# Reworking a nanobody's grip on mmf1

One glutamate stands out on the surface where this nanobody sits. It is the only charged residue in a patch otherwise made of small, polar and greasy side chains, and the binder meets it with an arginine. The target is Protein mmf1 from Dothideomycetes, possibly just one domain of it. All structures and outcomes here are computed, using a model's own score for the interface; nothing has been measured.

Target, mmf1: MIEGTVQDRTKQILQNLASVLEAAGSDMSRVIKVNIFLTDMGDFGAMNEVYDTFFTAPKPARTCVAVKSLPLGTDVEIECIASTDSPKL

Starting nanobody: QVQLVESGGGLVQAGGSLRLSCTASGYIDSFTRLAWYRQAPGKERELVAAIYLPGIIKYADSVKGRFTISRDNTKNTVSLQMDSLKPEDTAVYYCNAREFYAGSASVEDFWGQGTQVTVSS

Co-folded model of the target and the binder:
Amino acid sequence: MIEGTVQDRTKQILQNLASVLEAAGSDMSRVIKVNIFLTDMGDFGAMNEVYDTFFTAPKPARTCVAVKSLPLGTDVEIECIASTDSPKL
Amino acid sequence: QVQLVESGGGLVQAGGSLRLSCTASGYIDSFTRLAWYRQAPGKERELVAAIYLPGIIKYADSVKGRFTISRDNTKNTVSLQMDSLKPEDTAVYYCNAREFYAGSASVEDFWGQGTQVTVSS
């Protein structure tokens, strides 16, 4: 878990996702769905301030919900689904 | 501006070993990938090995099992251990760092000056 603000954690998570997508033959522009989990919806504004810098239009579909707790005591978790190269014909 | 400095190149006999090192200096933001490329005379530059943020590592088939990429995050250093060297490994080896720019959702590559590796038979 990255110390600091929810903004710092959000930035690190999204940078890691960008790296994972590239390694898998994808990239952030190919993201179609993002799920965001917060332990306190009061953090939405702070999280979203960072999130908006990682995506350009058209932005992926997004779900953000509050949960009771997250692994390792973090306050934010983000996952995504992205496309890769076109299916084989 | 990020600058990458390679070291460790030289002349070595076939079957020998060399260790390349690359240190990033200057302003350093979060890199999403660090890599080694090589370019032999008259050939296109090719990827040799890459390491991604969560520790995912990829190798070109021609070097798999012989080369090992590693990084030291505390020194912003990426290394390439090259064992069982062959004459066909002769090339200029380039350090590459890739950064993802969140504001524009784009990537930028930074390159070192290159270090010569020559493997004699």

Numbering simply runs along each chain. The glutamate is the target's E22, on a helical face with Q12, Q15, N16, A18, S19, V20, A23 and M28. Beside it lie T53 and F54, then the loop residues F55 and T56.

In the starting design, R98 in CDR3 forms a salt bridge with E22. Y52 in CDR2 covers E22 and A23, while its neighbour L53 lies against Q15 and S19. The side chain of K58 hydrogen-bonds to the backbone of A23. In CDR3, F100 nestles among A18, M28 and F54, and A102 touches T53 and F54. This is the first template; a mutant replaces it only if it is predicted to bind better.

## A102G+G103I

Does A102G+G103I make this binder a better binder? No, a worse one, by prediction. In the template, the binder's A102 sits against the target's T53 and F54, and G103 just grazes T53. The model can't settle on how the mutant docks, so there are no new contacts to trust. Two neighbouring residues change at once, so the blame can't be divided. The template stays as it was.

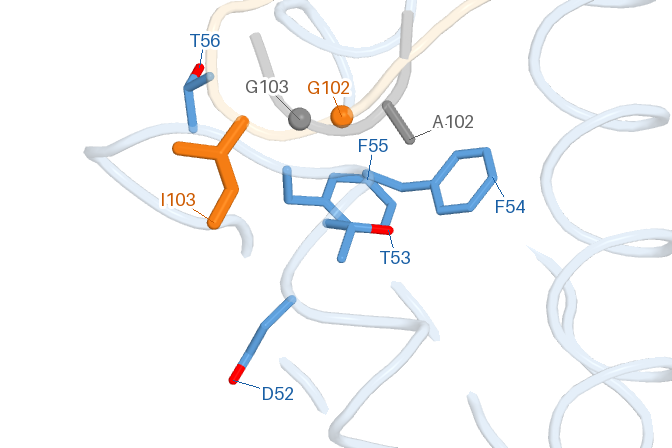
Close-up of A102G+G103I, with old side chains in gray, new ones in orange and the target's D52, T53, F54, F55 and T56 in blue. The close-ups each come from a single predicted structure, whose polar contacts are dashed; some don't hold up in repeat predictions, and the text doesn't count them.

## T32I+S106R

Does T32I+S106R make this binder a weaker binder of the target? No, a stronger one is predicted. Binder residue 32, in CDR1, hydrogen-bonds to the target's S19 through its backbone, and that bond survives the mutation. Threonine touches only S19, while isoleucine also reaches E22. Residue 106, in CDR3, has no lasting contact with the target as serine or as arginine. The contacts therefore point to I32, probably because its larger, greasier side chain covers more surface, but the pair was tested together. Both mutations go into the template.

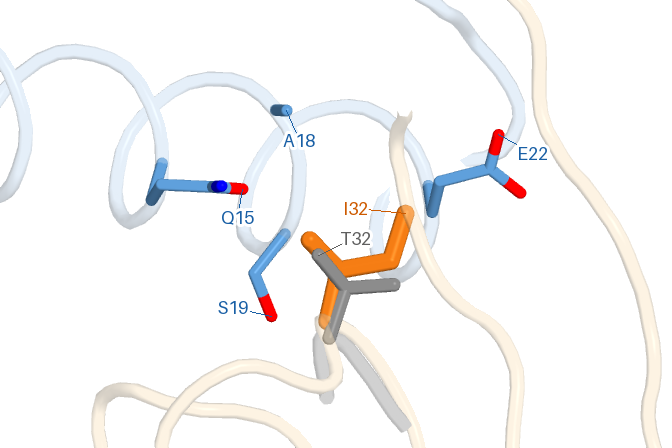
Close-up of T32I, with the target's Q15, A18, S19 and E22.

## A102G

I wonder if you could help me understand the effect of A102G, on its own, on how well the binder recognises the target. Recognition suffers, the model predicts. Alanine at 102 rests against the target's T53 and F54; glycine keeps only a marginal contact with either. Glycine has no side chain, so the likely reason is the loss of one small greasy group. Here the mutation stands alone, so the predicted loss belongs to it. The template keeps A102.

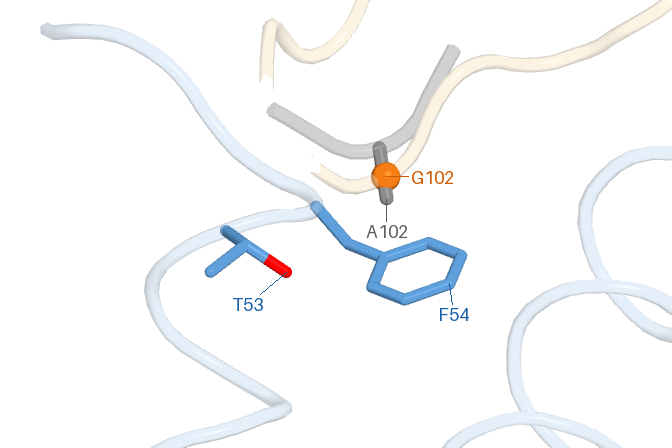
Close-up of A102G, with the target's T53 and F54.

## Y52Q+L53H

What would you expect if Y52Q+L53H were applied to the binder and then tested against the target? Expect much weaker binding, on the model's account. Both residues are in CDR2. In the template, Y52 covers the target's E22 and A23, while L53 lies against Q15 and S19 and hydrogen-bonds to S19 through its backbone. The mutant has no docked arrangement the model trusts. A plausible reading is that two polar side chains poorly replace an aromatic ring and a greasy one, though the pair doesn't show which loss matters more. Neither mutation is kept.

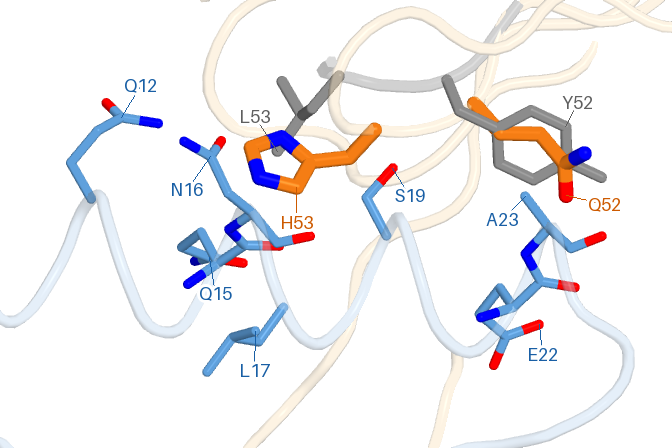
Close-up of Y52Q+L53H, the mutant laid onto the template's pose, with the target's Q12, Q15, N16, L17, S19, E22 and A23.

## A102P

Any binding benefit from A102P? No benefit, no harm, as far as the model can tell. Proline at 102 touches the same two target residues as alanine, T53 and F54, and the binder's A105 now also meets F55. The extra contact brings no predicted gain. Proline is small and nonpolar like alanine, which may be why it serves equally well here where glycine does not. The template keeps its alanine.

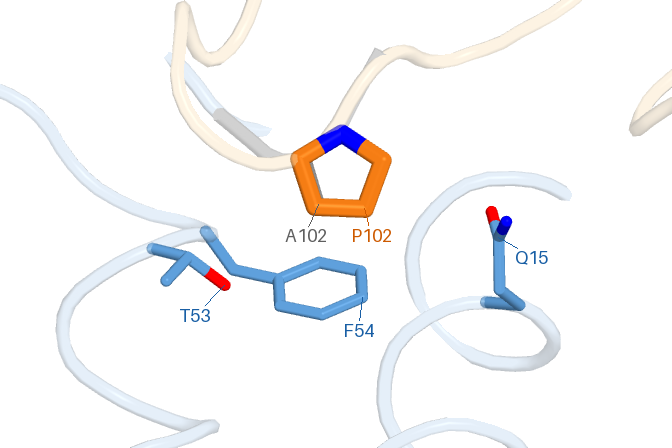
Close-up of A102P, with the target's Q15, T53 and F54.

## P54L

Quick sanity check on P54L: gain, loss, or wash? Gain, by prediction. P54, in CDR2, sits against the target's V20. Leucine turns to N16 instead, and the binder's I56 takes up the contact with V20. Farther off, A105 in CDR3 now meets F55. The benefit may come from this wider spread of greasy contact, since one substitution leaves both N16 and V20 covered. The mutation was made alone, so the predicted gain is its own, and L54 joins the template.

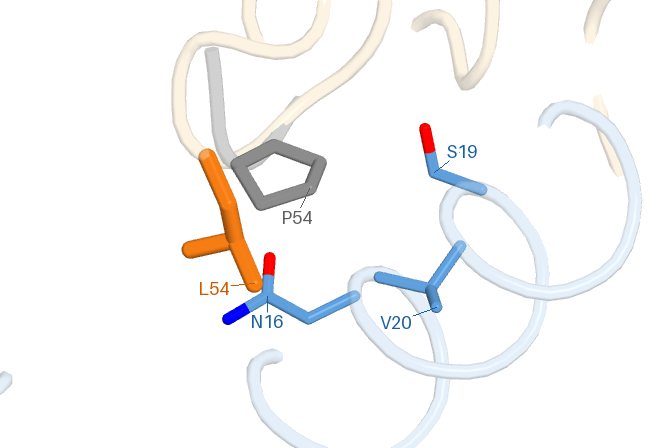
Close-up of P54L, with the target's N16, S19 and V20.

## L54T+I56Y

Does L54T+I56Y make this binder a better binder? No, a much worse one, the model predicts. The contacts explain only part of it. T54 still touches the target's N16 and even adds V20, so nothing looks lost there. At 56, the isoleucine rests against V20 and A23, while the tyrosine keeps only A23. Perhaps the bulkier, more polar tyrosine fits this greasy spot less well, but the two mutations can't be separated. The template keeps L54 and I56.

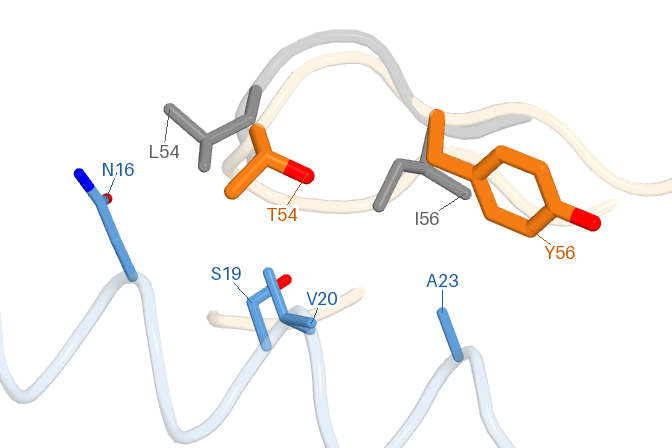
Close-up of L54T+I56Y, with the target's N16, S19, V20 and A23.

## I32T+G103R

Does I32T+G103R make this binder a weaker binder of the target? Yes, weaker, by prediction. This mutant restores the original threonine at 32. In the template, I32 touches the target's A18, S19 and E22; T32 keeps S19 and the backbone hydrogen bond to it, but loses the other two. Residue 103 only grazes T53, as glycine or as arginine. The likeliest reason is the lost greasy coverage at 32, though a share for the new positive charge at 103 can't be ruled out. The template is unchanged.

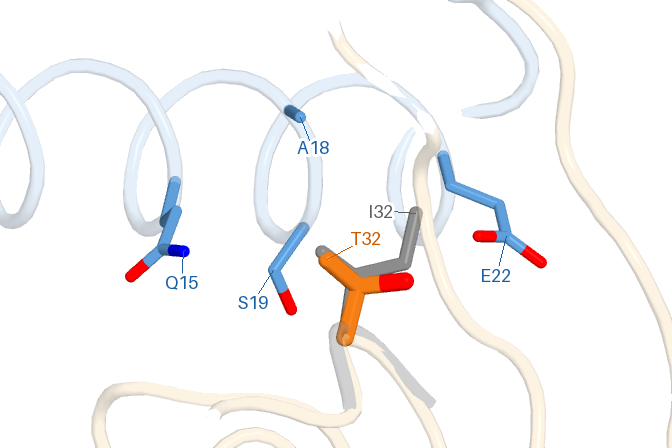
Close-up of I32T, with the target's Q15, A18, S19 and E22.

## A105G

I wonder if you could help me understand the effect of A105G on how well the binder recognises the target. Recognition suffers, according to the model. A105 is the CDR3 residue that meets the target's F55, and glycine has no lasting contact there. The neighbouring G103 does gain a hydrogen bond with T53, backbone to backbone, but that doesn't rescue the prediction. As at 102, removing a single methyl group seems to cost something beside these phenylalanines. A105 stays.

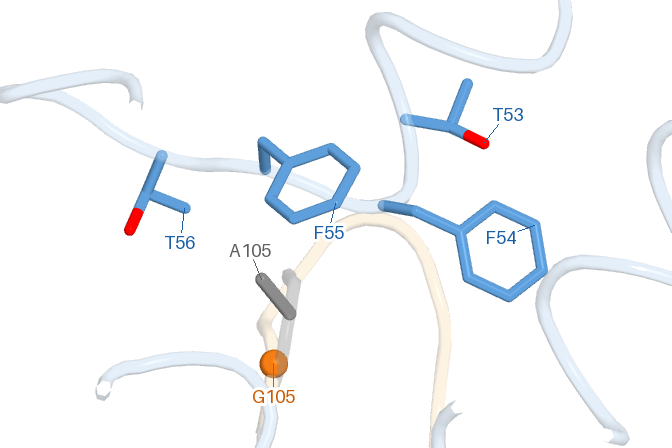
Close-up of A105G, with the target's T53, F54, F55 and T56.

## I32T+L53Y

What would you expect if I32T+L53Y were applied to the binder and then tested against the target? Expect far weaker binding, the prediction says. In the template, I32 covers the target's A18, S19 and E22, and L53 covers Q15, N16 and S19. Both also hydrogen-bond to S19 through their backbones. With threonine and tyrosine in their places, the model finds no pose it trusts, so the new contacts can't be read. Tyrosine may be too large for the space leucine fills, but that is a guess from size alone. The template carries on without either mutation.

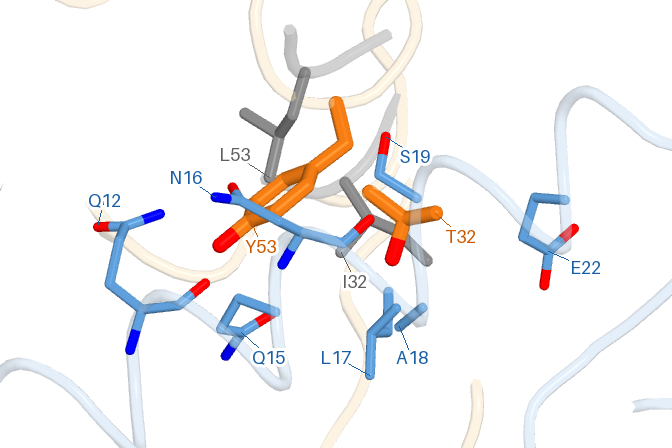
Close-up of I32T+L53Y, the mutant laid onto the template's pose, with the target's Q12, Q15, N16, L17, A18, S19 and E22.

## L53Q+F100I

Any binding benefit from L53Q+F100I? None. It's a serious liability, by prediction. Q53 keeps its backbone hydrogen bond to the target's S19 and still touches that residue, but loses Q15 and N16. I100 holds on to M28 and F54 but gives up A18. A102 also drops its contact with T53, while G103 gains a backbone-to-backbone hydrogen bond with that same residue. The likely cause is less greasy contact at both mutated positions, in shares that can't be told apart. L53 and F100 remain in the template.

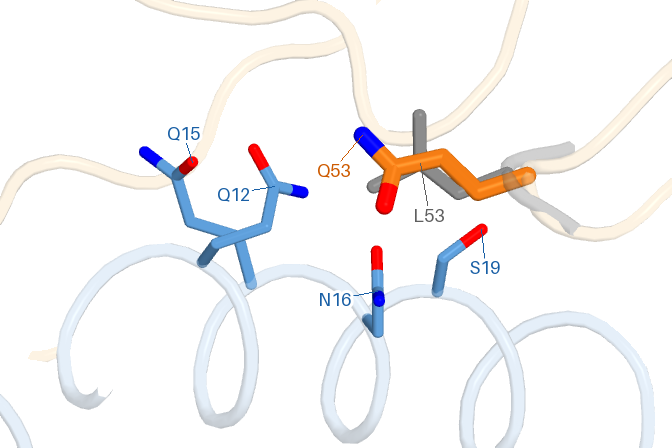
Close-up of L53Q, with the target's Q12, Q15, N16 and S19.

## Y52F

Quick sanity check on Y52F: gain, loss, or wash? A wash, as predicted. Phenylalanine is tyrosine without the hydroxyl group, and it covers the same two target residues, E22 and A23. The inference is that the aromatic ring does the work at 52 and the hydroxyl adds little. The template keeps its tyrosine.

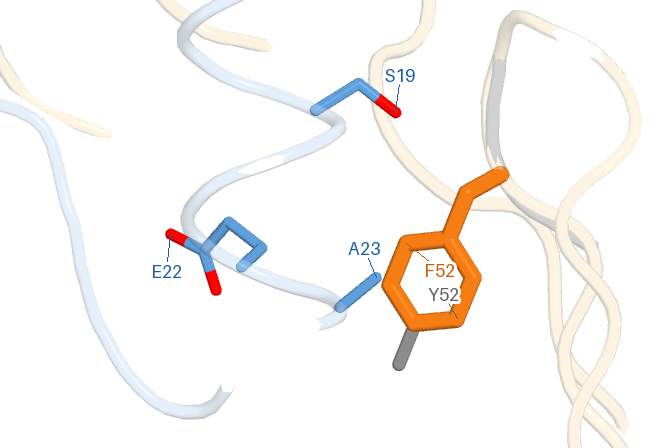
Close-up of Y52F, with the target's S19, E22 and A23.

## Y101I+V107A

Does Y101I+V107A make this binder a better binder? Yes, it does, the model predicts. The contacts don't readily say why. Both residues are in CDR3, yet 101 has no lasting contact with the target before or after, and 107 only skims E22 in either form. The changes appear next door: R98 now lies more closely against E22, and G103 forms a backbone-to-backbone hydrogen bond with T53, while A102 lets go of T53. The mutations may act indirectly, through the loop's shape, but that is speculation. Both enter the template.

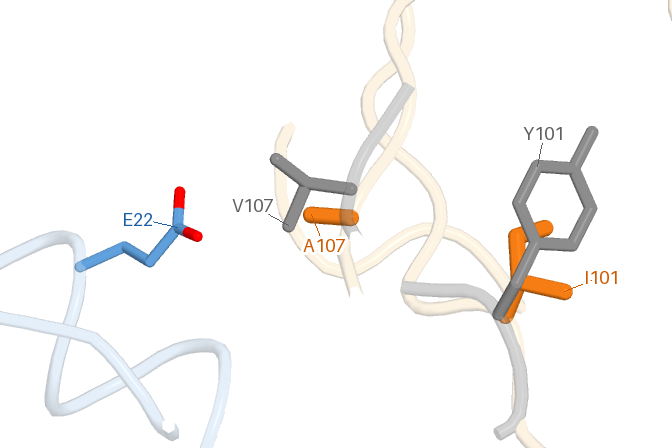
Close-up of Y101I+V107A, with the target's E22.

## S30N+L53F

Does S30N+L53F make this binder a weaker binder of the target? Yes, much weaker, by prediction. N30, in CDR1, actually gains ground, with a hydrogen bond to the target's Q12 and firmer contact with Q15. F53 keeps N16 and the backbone hydrogen bond to S19, but its side chain no longer covers Q15 or S19. I56 loses V20 as well. The likely reason is that the bulky ring suits this spot less well than leucine, and the new polar contacts don't make up for it. The template keeps S30 and L53.

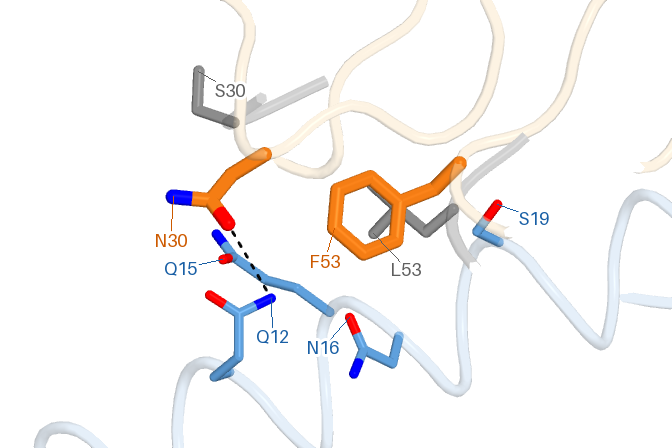
Close-up of S30N+L53F, with the target's Q12, Q15, N16 and S19.

## I32S+I56V

I wonder if you could help me understand the effect of I32S+I56V on how well the binder recognises the target. Recognition suffers badly, in the model's view. In the template, I32 touches the target's Q15, A18, S19 and E22, and I56 touches V20 and A23. The mutant yields no reliable pose to compare. Both replacements are smaller, and serine is polar too, so lost greasy coverage is a fair inference, but the pair leaves the split unknown. Both isoleucines stay.

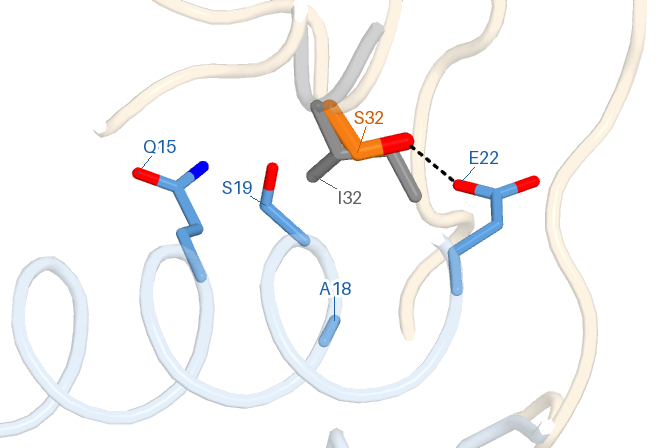
Close-up of I32S, with the target's Q15, A18, S19 and E22.

## L54F+K58Y

What would you expect if L54F+K58Y were applied to the binder and then tested against the target? Expect far weaker binding, the model suggests. F54 touches the target's N16 and adds V20, so it looks sound by itself. Y58, however, makes no lasting contact, so the hydrogen bond from K58's side chain to the backbone of A23 is gone. L53 also loses Q15, I56 loses V20 and R98 loses its close contact with E22, while F100 gains a backbone hydrogen bond to Q15. The missing lysine is the clearest suspect, though not a proven one. The template stands.

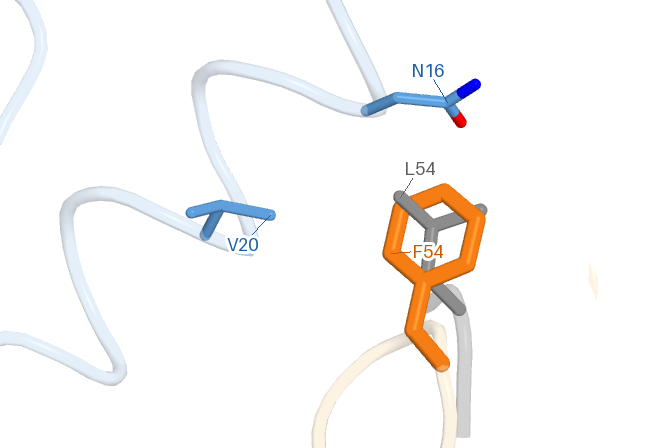
Close-up of L54F, with the target's N16 and V20.

## The best design

The overall best is the template as it now stands: the starting nanobody with T32I+S106R+P54L+Y101I+V107A. It is predicted to bind far better than the start, though whether it binds at all remains untested.

Final nanobody: QVQLVESGGGLVQAGGSLRLSCTASGYIDSFIRLAWYRQAPGKERELVAAIYLLGIIKYADSVKGRFTISRDNTKNTVSLQMDSLKPEDTAVYYCNAREFIAGSARAEDFWGQGTQVTVSS

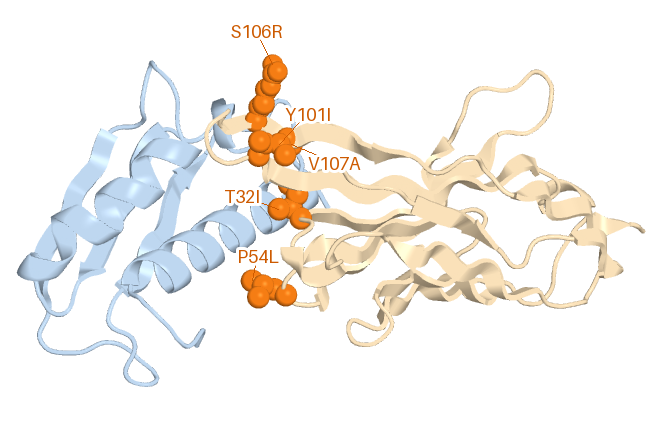
The whole final complex, with the target in pale blue, the binder in pale orange and the side chains that differ from the start as orange spheres.

## What this target wants from a binder

The predictions favor a snug, mostly greasy surface over the target's helical face, pinned by a few polar contacts. At binder position 32, they favor isoleucine over threonine or serine, though every test there had a partner mutation. At 53, leucine looks best: histidine, tyrosine, glutamine and phenylalanine all came with large predicted losses, again always in pairs. Position 52 wants an aromatic ring, with or without the hydroxyl.

At 54, leucine beats proline in a clean comparison; threonine and phenylalanine appear only in poorly scoring pairs. Isoleucine at 56 and phenylalanine at 100 are worth keeping, on less certain evidence. K58 and R98 supply the polar anchors, to the backbone of A23 and to E22. Replacing K58 coincided with a large predicted loss, while R98 was never varied.

Near T53, F54 and F55, small nonpolar side chains do well. Alanine or proline suits 102, alanine suits 105, and glycine is predicted to cost binding at either. The main things to avoid are polar swaps in the greasy CDR2 contacts and the assumption that an added contact means a better binder: several mutants gained one and were still predicted to bind worse.